# A nanobody against 5-hydroxyisourate hydrolase

The nanobody covers a surface of 5-hydroxyisourate hydrolase from Pezizomycotina where strands, loops and a helix meet, mixing acidic side chains with nonpolar patches. All structures and binding effects here are computed and would need testing in the laboratory.

Target sequence: MSSNPPAKPPITCHVLDTTIGRPAANIPVTLTLYPSSSSSSTTSSSNLSFTATTNTDGRVTSWTPSTPFSSTTLAEAFAQAGDQRYALTFDTEAYFGERGIATFFPEVEVKFVVREGGKGEHYHVPVLLGPFGYTTYRGS

Starting nanobody: EVQLVESGGGLVQAGESLRLSCAASGSKYRIYSMGWYRQPPGKQREGVAAITYRGILYYAESVKGRFAISKANAKNTVYLQMNSLRPEDTAVYYCKVIYLGKEYWGQGTQVTVSS

Predicted complex (target, then binder):
């Protein structure tokens, strides 16, 4: 996975505020892993959830396990077999609201798939965020 | 910072009911989840019930059908209705909140169920 620095989570994100051309700090972010049909686990019918806020560089670099009654980390969840469906949810209304800016988006949600054959890769999701438009893609 | 105020604990007889409440204050943003854990005497803390901001409910198997969690969204207050109480439900009950990627815990309220 990573070389020798402290391990990074397998999924990260970054938000740039396009109204000012700078990182968007303090955005509440949720990462959701949806249930898989390939699992025999007793928790297969429930989402796994992880939460964070973007840091001063507009990045999420660590996640708090946030699934009720579960301490499953993102690393443990990511290591499960099979294709995995994720969503990143950005509380963009909270971000712009703190700045006195009305936004068209109550939140921005980016869904993506991690395929079984891609479990050796890192997944980075940049978001170029404005109050009335956004762009996202798979970054590096 | 989020401040949590728990109430509603006490001493009751088996078969009776109690209602716990937990009010969260100081949040500027939505709270991701609210719920209860409990720590029975001499045992590890265990999950009891939780509700997320999207309204998804979670219950421990041992309390399904007897306990009900609900939320008053306007007040960021969560309630745990505990019916058909058993001596095994004796524990310190802790409110837990997930907010802005951090866990917040209440100070706990004692529930004692005598046989």
């Amino acid at each position: 996975m990573s070389s020798n620095p402290p391990a990074k989570p397998p999924i990260t994100c970054h938000v740039l505020d396009t109204t000012i051309g700078r990182p968007a700090a303090n955005i509440p972010v949720t990462l959701t892993l949806y249930p898989s049909s390939s699992s025999s686990s007793t928790t297969s019918s429930s989402n796994l959830s992880f939460t964070a806020t973007t840091n001063t560089d507009g990045r999420v670099t660590s996640w708090t396990p946030s699934t009720p009654f579960s301490s499953t980390t993102l690393a443990e969840a990511f290591a499960q077999a099979g294709d995995q469906r994720y969503a990143l949810t950005f509380d963009t209304e909270a971000y712009f609201g703190e700045r006195g800016i009305a936004t068209f988006f109550p939140e921005v949600e980016v869904k993506f798939v991690v395929r079984e054959g891609g479990k050796g890769e890192h997944y980075h999701v940049p978001v170029l965020l404005g109050p009335f438009g956004y762009t996202t893609y798979r970054g590096s | 910072e989020v401040q949590l105020v728990e109430s509603g604990g006490g001493l009751v007889q088996a078969g009776e009911s109690l209602r716990l409440s937990c009010a969260a204050s100081g949040s500027k943003y939505r709270i991701y989840s609210m719920g209860w854990y409990r720590q029975p005497p001499g045992k590890q803390r265990e999950g009891v019930a939780a509700i997320t901001y999207r309204g998804i409910l979670y219950y421990a198997e041992s309390v399904k059908g007897r306990f009900a969690i609900s939320k008053a969204n306007a007040k960021n207050t969560v309630y745990l209705q505990m019916n058909s109480l058993r001596p095994e439900d004796t524990a310190v009950y802790y409110c837990k909140v997930i907010y802005l990627g951090k866990e917040y815990w209440g100070q706990g309220t004692q529930v004692t169920v005598s046989s």

Numbering is sequential along each chain, with no antibody scheme. Mutations are always in the binder, and each variant is built on and compared with the current lead, initially the starting nanobody.

## CDR1 and CDR2 against the target

What does Y32->S + A50->R + G101->I do? Binder Y32 lies against target T30, S49, T51 and S66, hydrogen-bonding to S49. Binder A50 meets target P68 and F69, and the G101 backbone bonds to target T64.

Result: A large predicted loss, with no reliable binding geometry. Removing a ring or forcing arginine against a nonpolar patch could be responsible.

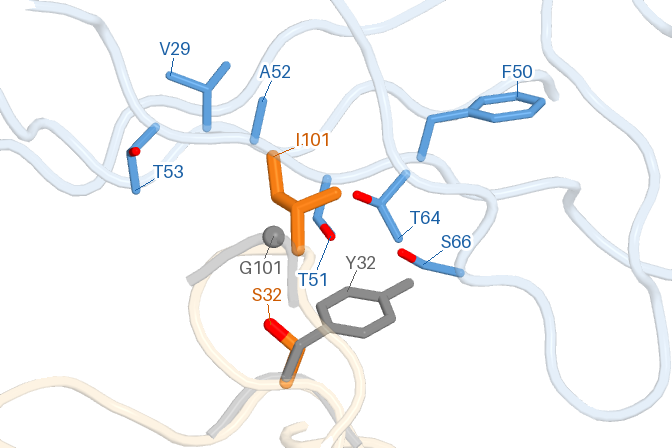
Y32->S and G101->I laid onto the earlier pose near target T51, T64 and S66, with old side chains gray, new ones orange and target residues blue. These views use one predicted model apiece and draw its polar contacts as dashes; a bond that most other predictions lack is treated as absent in the text.

How does Y29->F + Y53->K + R54->L fare? Binder Y29 contacts target P28, A94 and E98, hydrogen-bonding to E98. Binder Y53 grazes target T89 and E107, while R54 forms salt bridges with target E107 and E109.

Result: It is predicted to be strongly deleterious, and its placement is uncertain. Phenylalanine lacks the bonding hydroxyl and leucine lacks the charge, so either loss may matter.

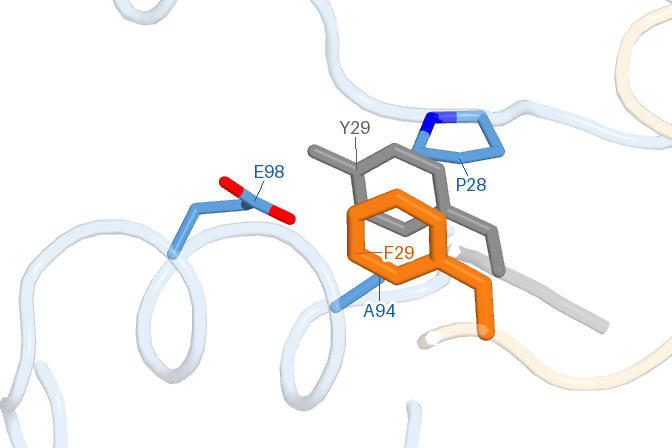
Y29->F beside target P28, A94 and E98.

What about Y32->K + A50->V? Binder Y32 sits on the target's S49 and T51 patch, and A50 on its P68 and F69.

Result: The pair is predicted to be beneficial and becomes the current lead. Binder K32 pairs with target D91 and E107, while binder R30 gives up its bridge to D91. V50 keeps alanine's partners. Charge matching and fuller nonpolar packing are both plausible causes.

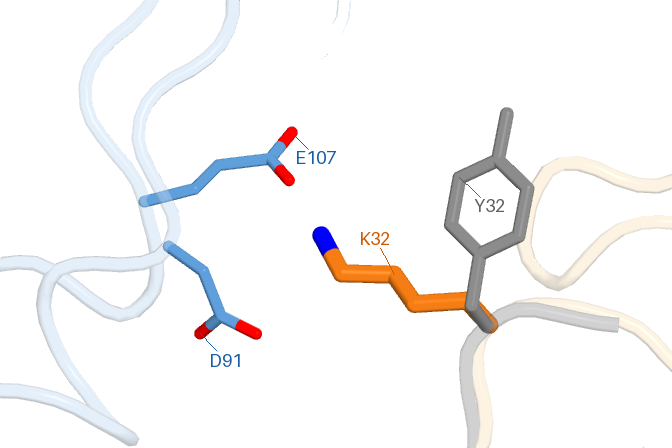
Y32->K near target D91 and E107, with the old binder laid onto the new pose.

What follows from Y29->S + R54->Y? Binder Y29 now rests along target helix residues E93, A94, G97 and E98, bonding to the last two. Binder R54 bridges target E107 and E109.

Result: The predicted loss is large, and no dependable pose emerges. Serine is probably too short to cover the helix, and tyrosine cannot replace a salt bridge.

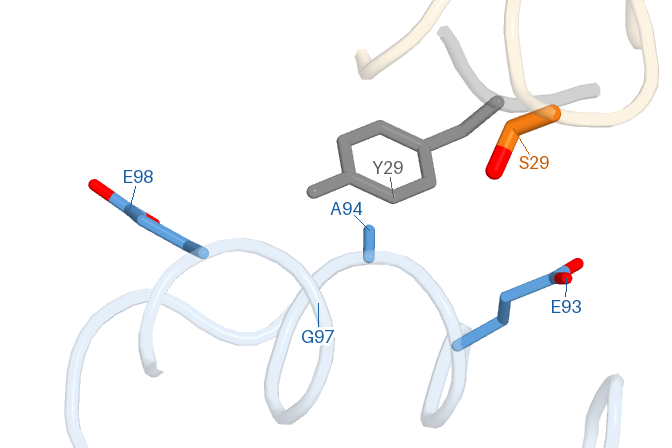
Y29->S beside target E93, A94, G97 and E98.

## CDR3, the strands and the helix

What is the effect of G101->L? In the current lead, binder G101 has no lasting target contact.

Result: A predicted gain makes this the current lead. L101 settles against target P28 and T51. Elsewhere, binder Y58 gains a hydrogen bond to the target N47 backbone, and K32 loosens from target D91. Leucine probably helps by burying strand surface that glycine leaves uncovered.

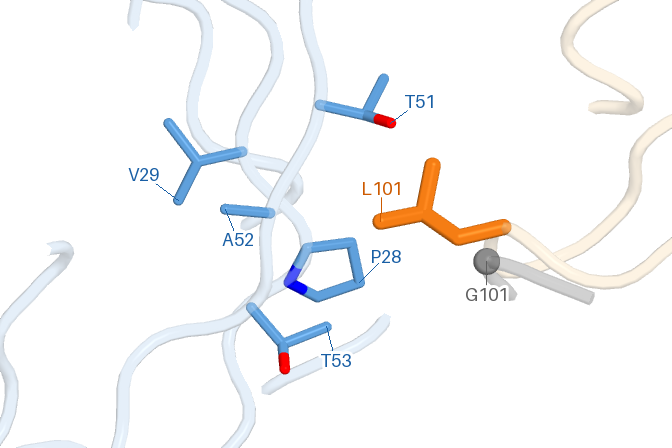
G101->L near target P28, V29, T51, A52 and T53.

How does Y29->M + Y59->F compare? Binder Y29 contacts target E93, A94 and G97 and bonds to the backbone of G97 and E98. Binder Y59 only brushes target F69.

Result: This variant is predicted to be deleterious. M29 retains only target A94, while F59 still brushes F69. The lost ring contacts and hydrogen bonds at 29 are the likelier cause.

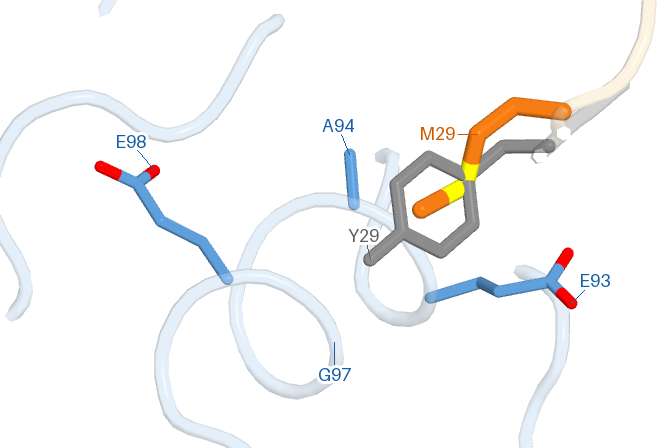
Y29->M beside target E93, A94, G97 and E98.

What happens with K32->Y + I56->Q + I98->D? Binder K32 now just grazes target D91, I56 grazes target N47, and I98 has no steady partner.

Result: The combination is predicted to be beneficial and takes over as the current lead. The restored Y32 has different partners from before, lying against target P28 and D91 and hydrogen-bonding to D91. Binder R30 regains its D91 salt bridge. Q56 and D98 add no clear contact, so tyrosine is the visible explanation, though it is not isolated.

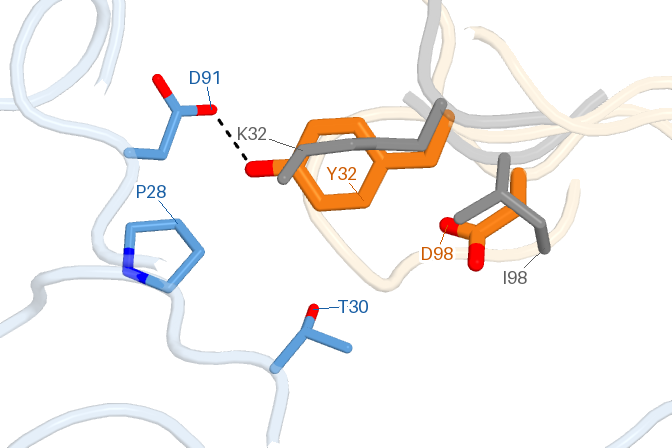
K32->Y and I98->D near target P28, T30 and D91.

## The acidic patch and its surroundings

What does R30->S + Q56->I + L101->G change? Binder R30 bridges target D91, E93 and E107 and bonds to the target P106 backbone. Binder Q56 skims target N47, and L101 covers target P28 and T51.

Result: A large loss is predicted. S30 hardly reaches D91, and I56 and G101 hold nothing steadily. The binder shifts, with Y32 returning to target S49 and T51 and Y29 losing part of its helix contact. Both arginine and leucine may have been anchoring the pose.

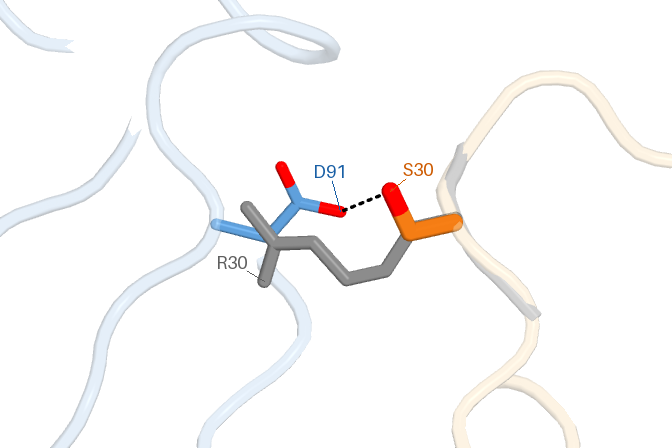
R30->S near target D91, with the old binder laid onto the new pose.

And V50->A + Q56->I + L101->G? Binder V50 meets target P68 and F69, Q56 skims target N47, and L101 covers target P28 and T51.

Result: This is predicted to be strongly deleterious. A50 and I56 keep the same neighbors, but G101 only brushes target T51 and T64. The pose shifts again, taking binder Y32 to target T30 and S49 and loosening Y29 from the helix. Since R30 is retained, the smaller side chains at 50 and 101 are the likely cause.

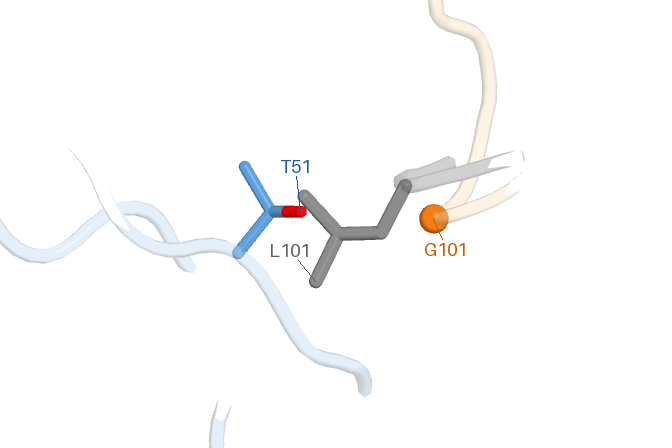
L101->G near target T51, with the old binder laid onto the new pose.

What does Y59->R do? Binder Y59 makes only glancing contact with target F69.

Result: It is predicted to be neutral, so the current lead stays. R59 is equally peripheral, which probably explains the tolerance.

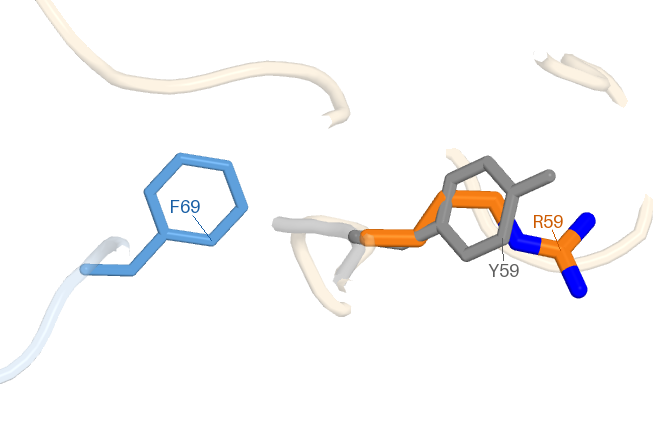
Y59->R beside target F69.

How does R54->G + L101->G fare? Binder R54 pairs with target E107 and E109, and L101 rests on target P28 and T51.

Result: The predicted loss is large. Neither glycine holds the target, binder R30 loses its bridge to target D91, and binder Y53 lets go of target E107. Removing these side chains seems to weaken neighboring contacts too.

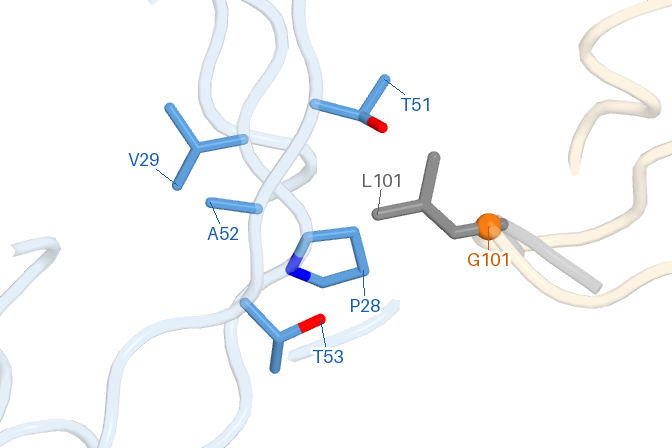
L101->G near target P28, V29, T51, A52 and T53.

What is the effect of L100->V? Binder L100 lightly touches target D91 and A94.

Result: The mutation is predicted to be deleterious. V100 gains contact with target P28, and binder Q56 with target N47, but binder Y29 loses its packing against target E93, A94 and G97. Leucine may matter indirectly, by supporting Y29 on the helix.

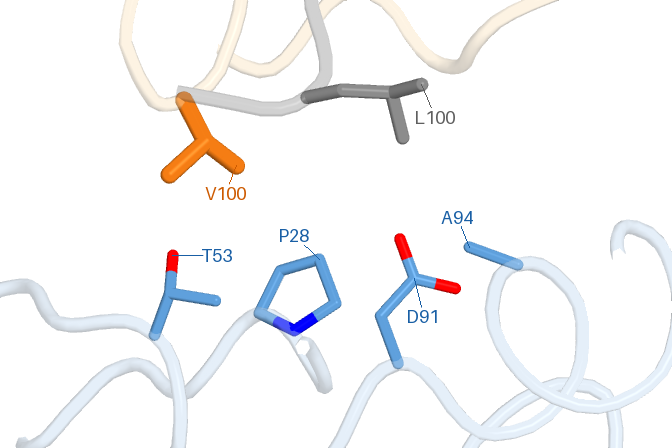
L100->V among target P28, T53, D91 and A94.

## The CDR1 and CDR2 side chains

What about R30->Y + Y53->S? Binder R30 engages target D91, E93, P106 and E107, while Y53 leans on E107 and hydrogen-bonds to it.

Result: A large predicted loss leaves no trustworthy pose. The acidic patch probably misses both the positive charge and the long reach of Y53.

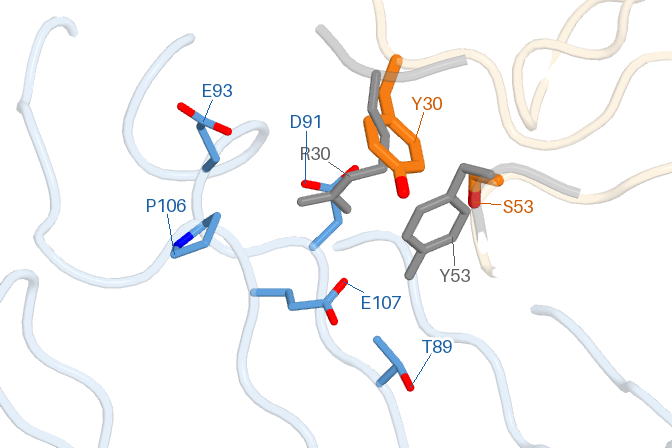
R30->Y and Y53->S near target T89, D91, E93, P106 and E107.

What follows from Y32->V + Y53->F + Y58->S? Binder Y32 bonds to target D91 and Y53 to target E107. Binder Y58 covers target S46, P68 and F69 and bonds to the N47 backbone.

Result: The variant is predicted to be strongly deleterious, with an unresolved placement. Each mutation removes a tyrosine able to pack and hydrogen-bond at once, so the cost cannot be assigned to one.

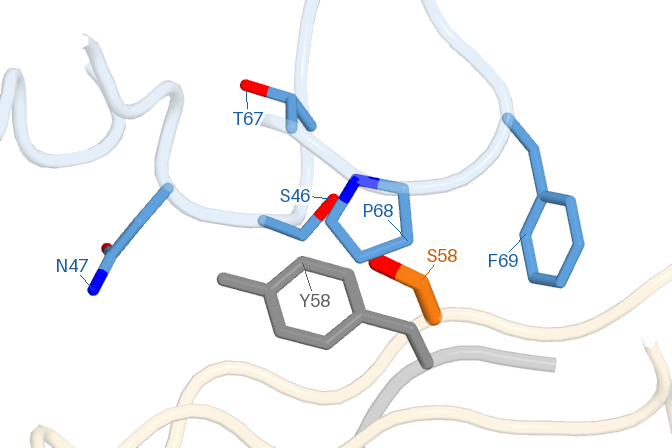
Y58->S near target S46, N47, T67, P68 and F69.

How does R30->V + Y32->V + V50->P compare? Binder R30 bridges the target's acids, Y32 meets target P28 and D91, and V50 contacts target P68 and F69.

Result: Here too the predicted loss is large and the pose uncertain. Valines cannot satisfy carboxylates, and proline may distort the binder's backbone.

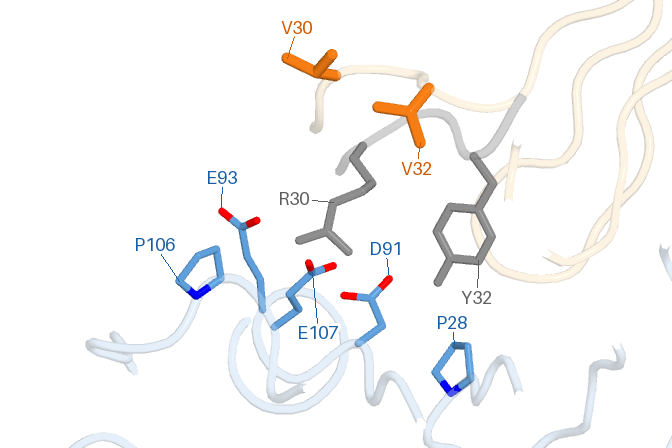
R30->V and Y32->V laid onto the earlier pose near target P28, D91, E93, P106 and E107.

## What this target wants

The best design carries A50->V + I56->Q + I98->D + G101->L, with Y32 restored. It is predicted to be a large gain over the start, with a confidently modelled interface.

Its sequence: EVQLVESGGGLVQAGESLRLSCAASGSKYRIYSMGWYRQPPGKQREGVAVITYRGQLYYAESVKGRFAISKANAKNTVYLQMNSLRPEDTAVYYCKVDYLLKEYWGQGTQVTVSS

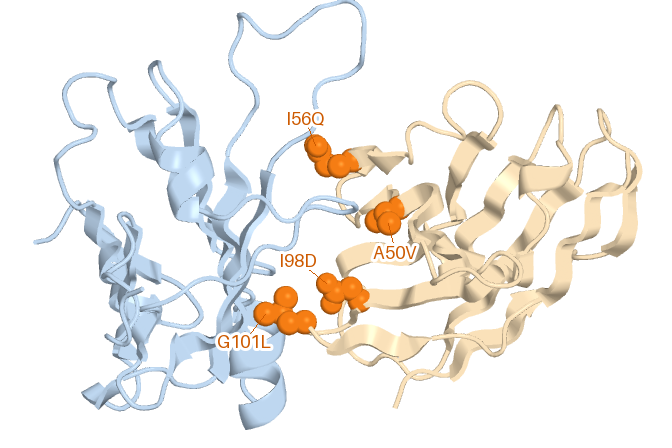
The whole final complex, with the target pale blue, the binder pale orange and side chains that differ from the start as orange spheres.

The predictions favor arginines at binder 30 and 54 facing the target's acidic D91, E93, E107 and E109. They favor tyrosines that both pack and hydrogen-bond: binder 29 on the target helix, 32 at target D91, 53 at target E107 and 58 at the loop around target N47. Nonpolar target surface is best covered by binder L101 on P28 and T51, and by binder V50, Y58 and framework Y37 around F69.

Most of these preferences rest on combined mutations, with leucine at 101 the only gain isolated. Binder 59 tolerates arginine, and the contributions of Q56 and D98 remain unclear. The predictions argue against removing the arginines' charge, trading the interface tyrosines for small or hydroxyl-free side chains, returning 101 to glycine, or shortening L100 to valine.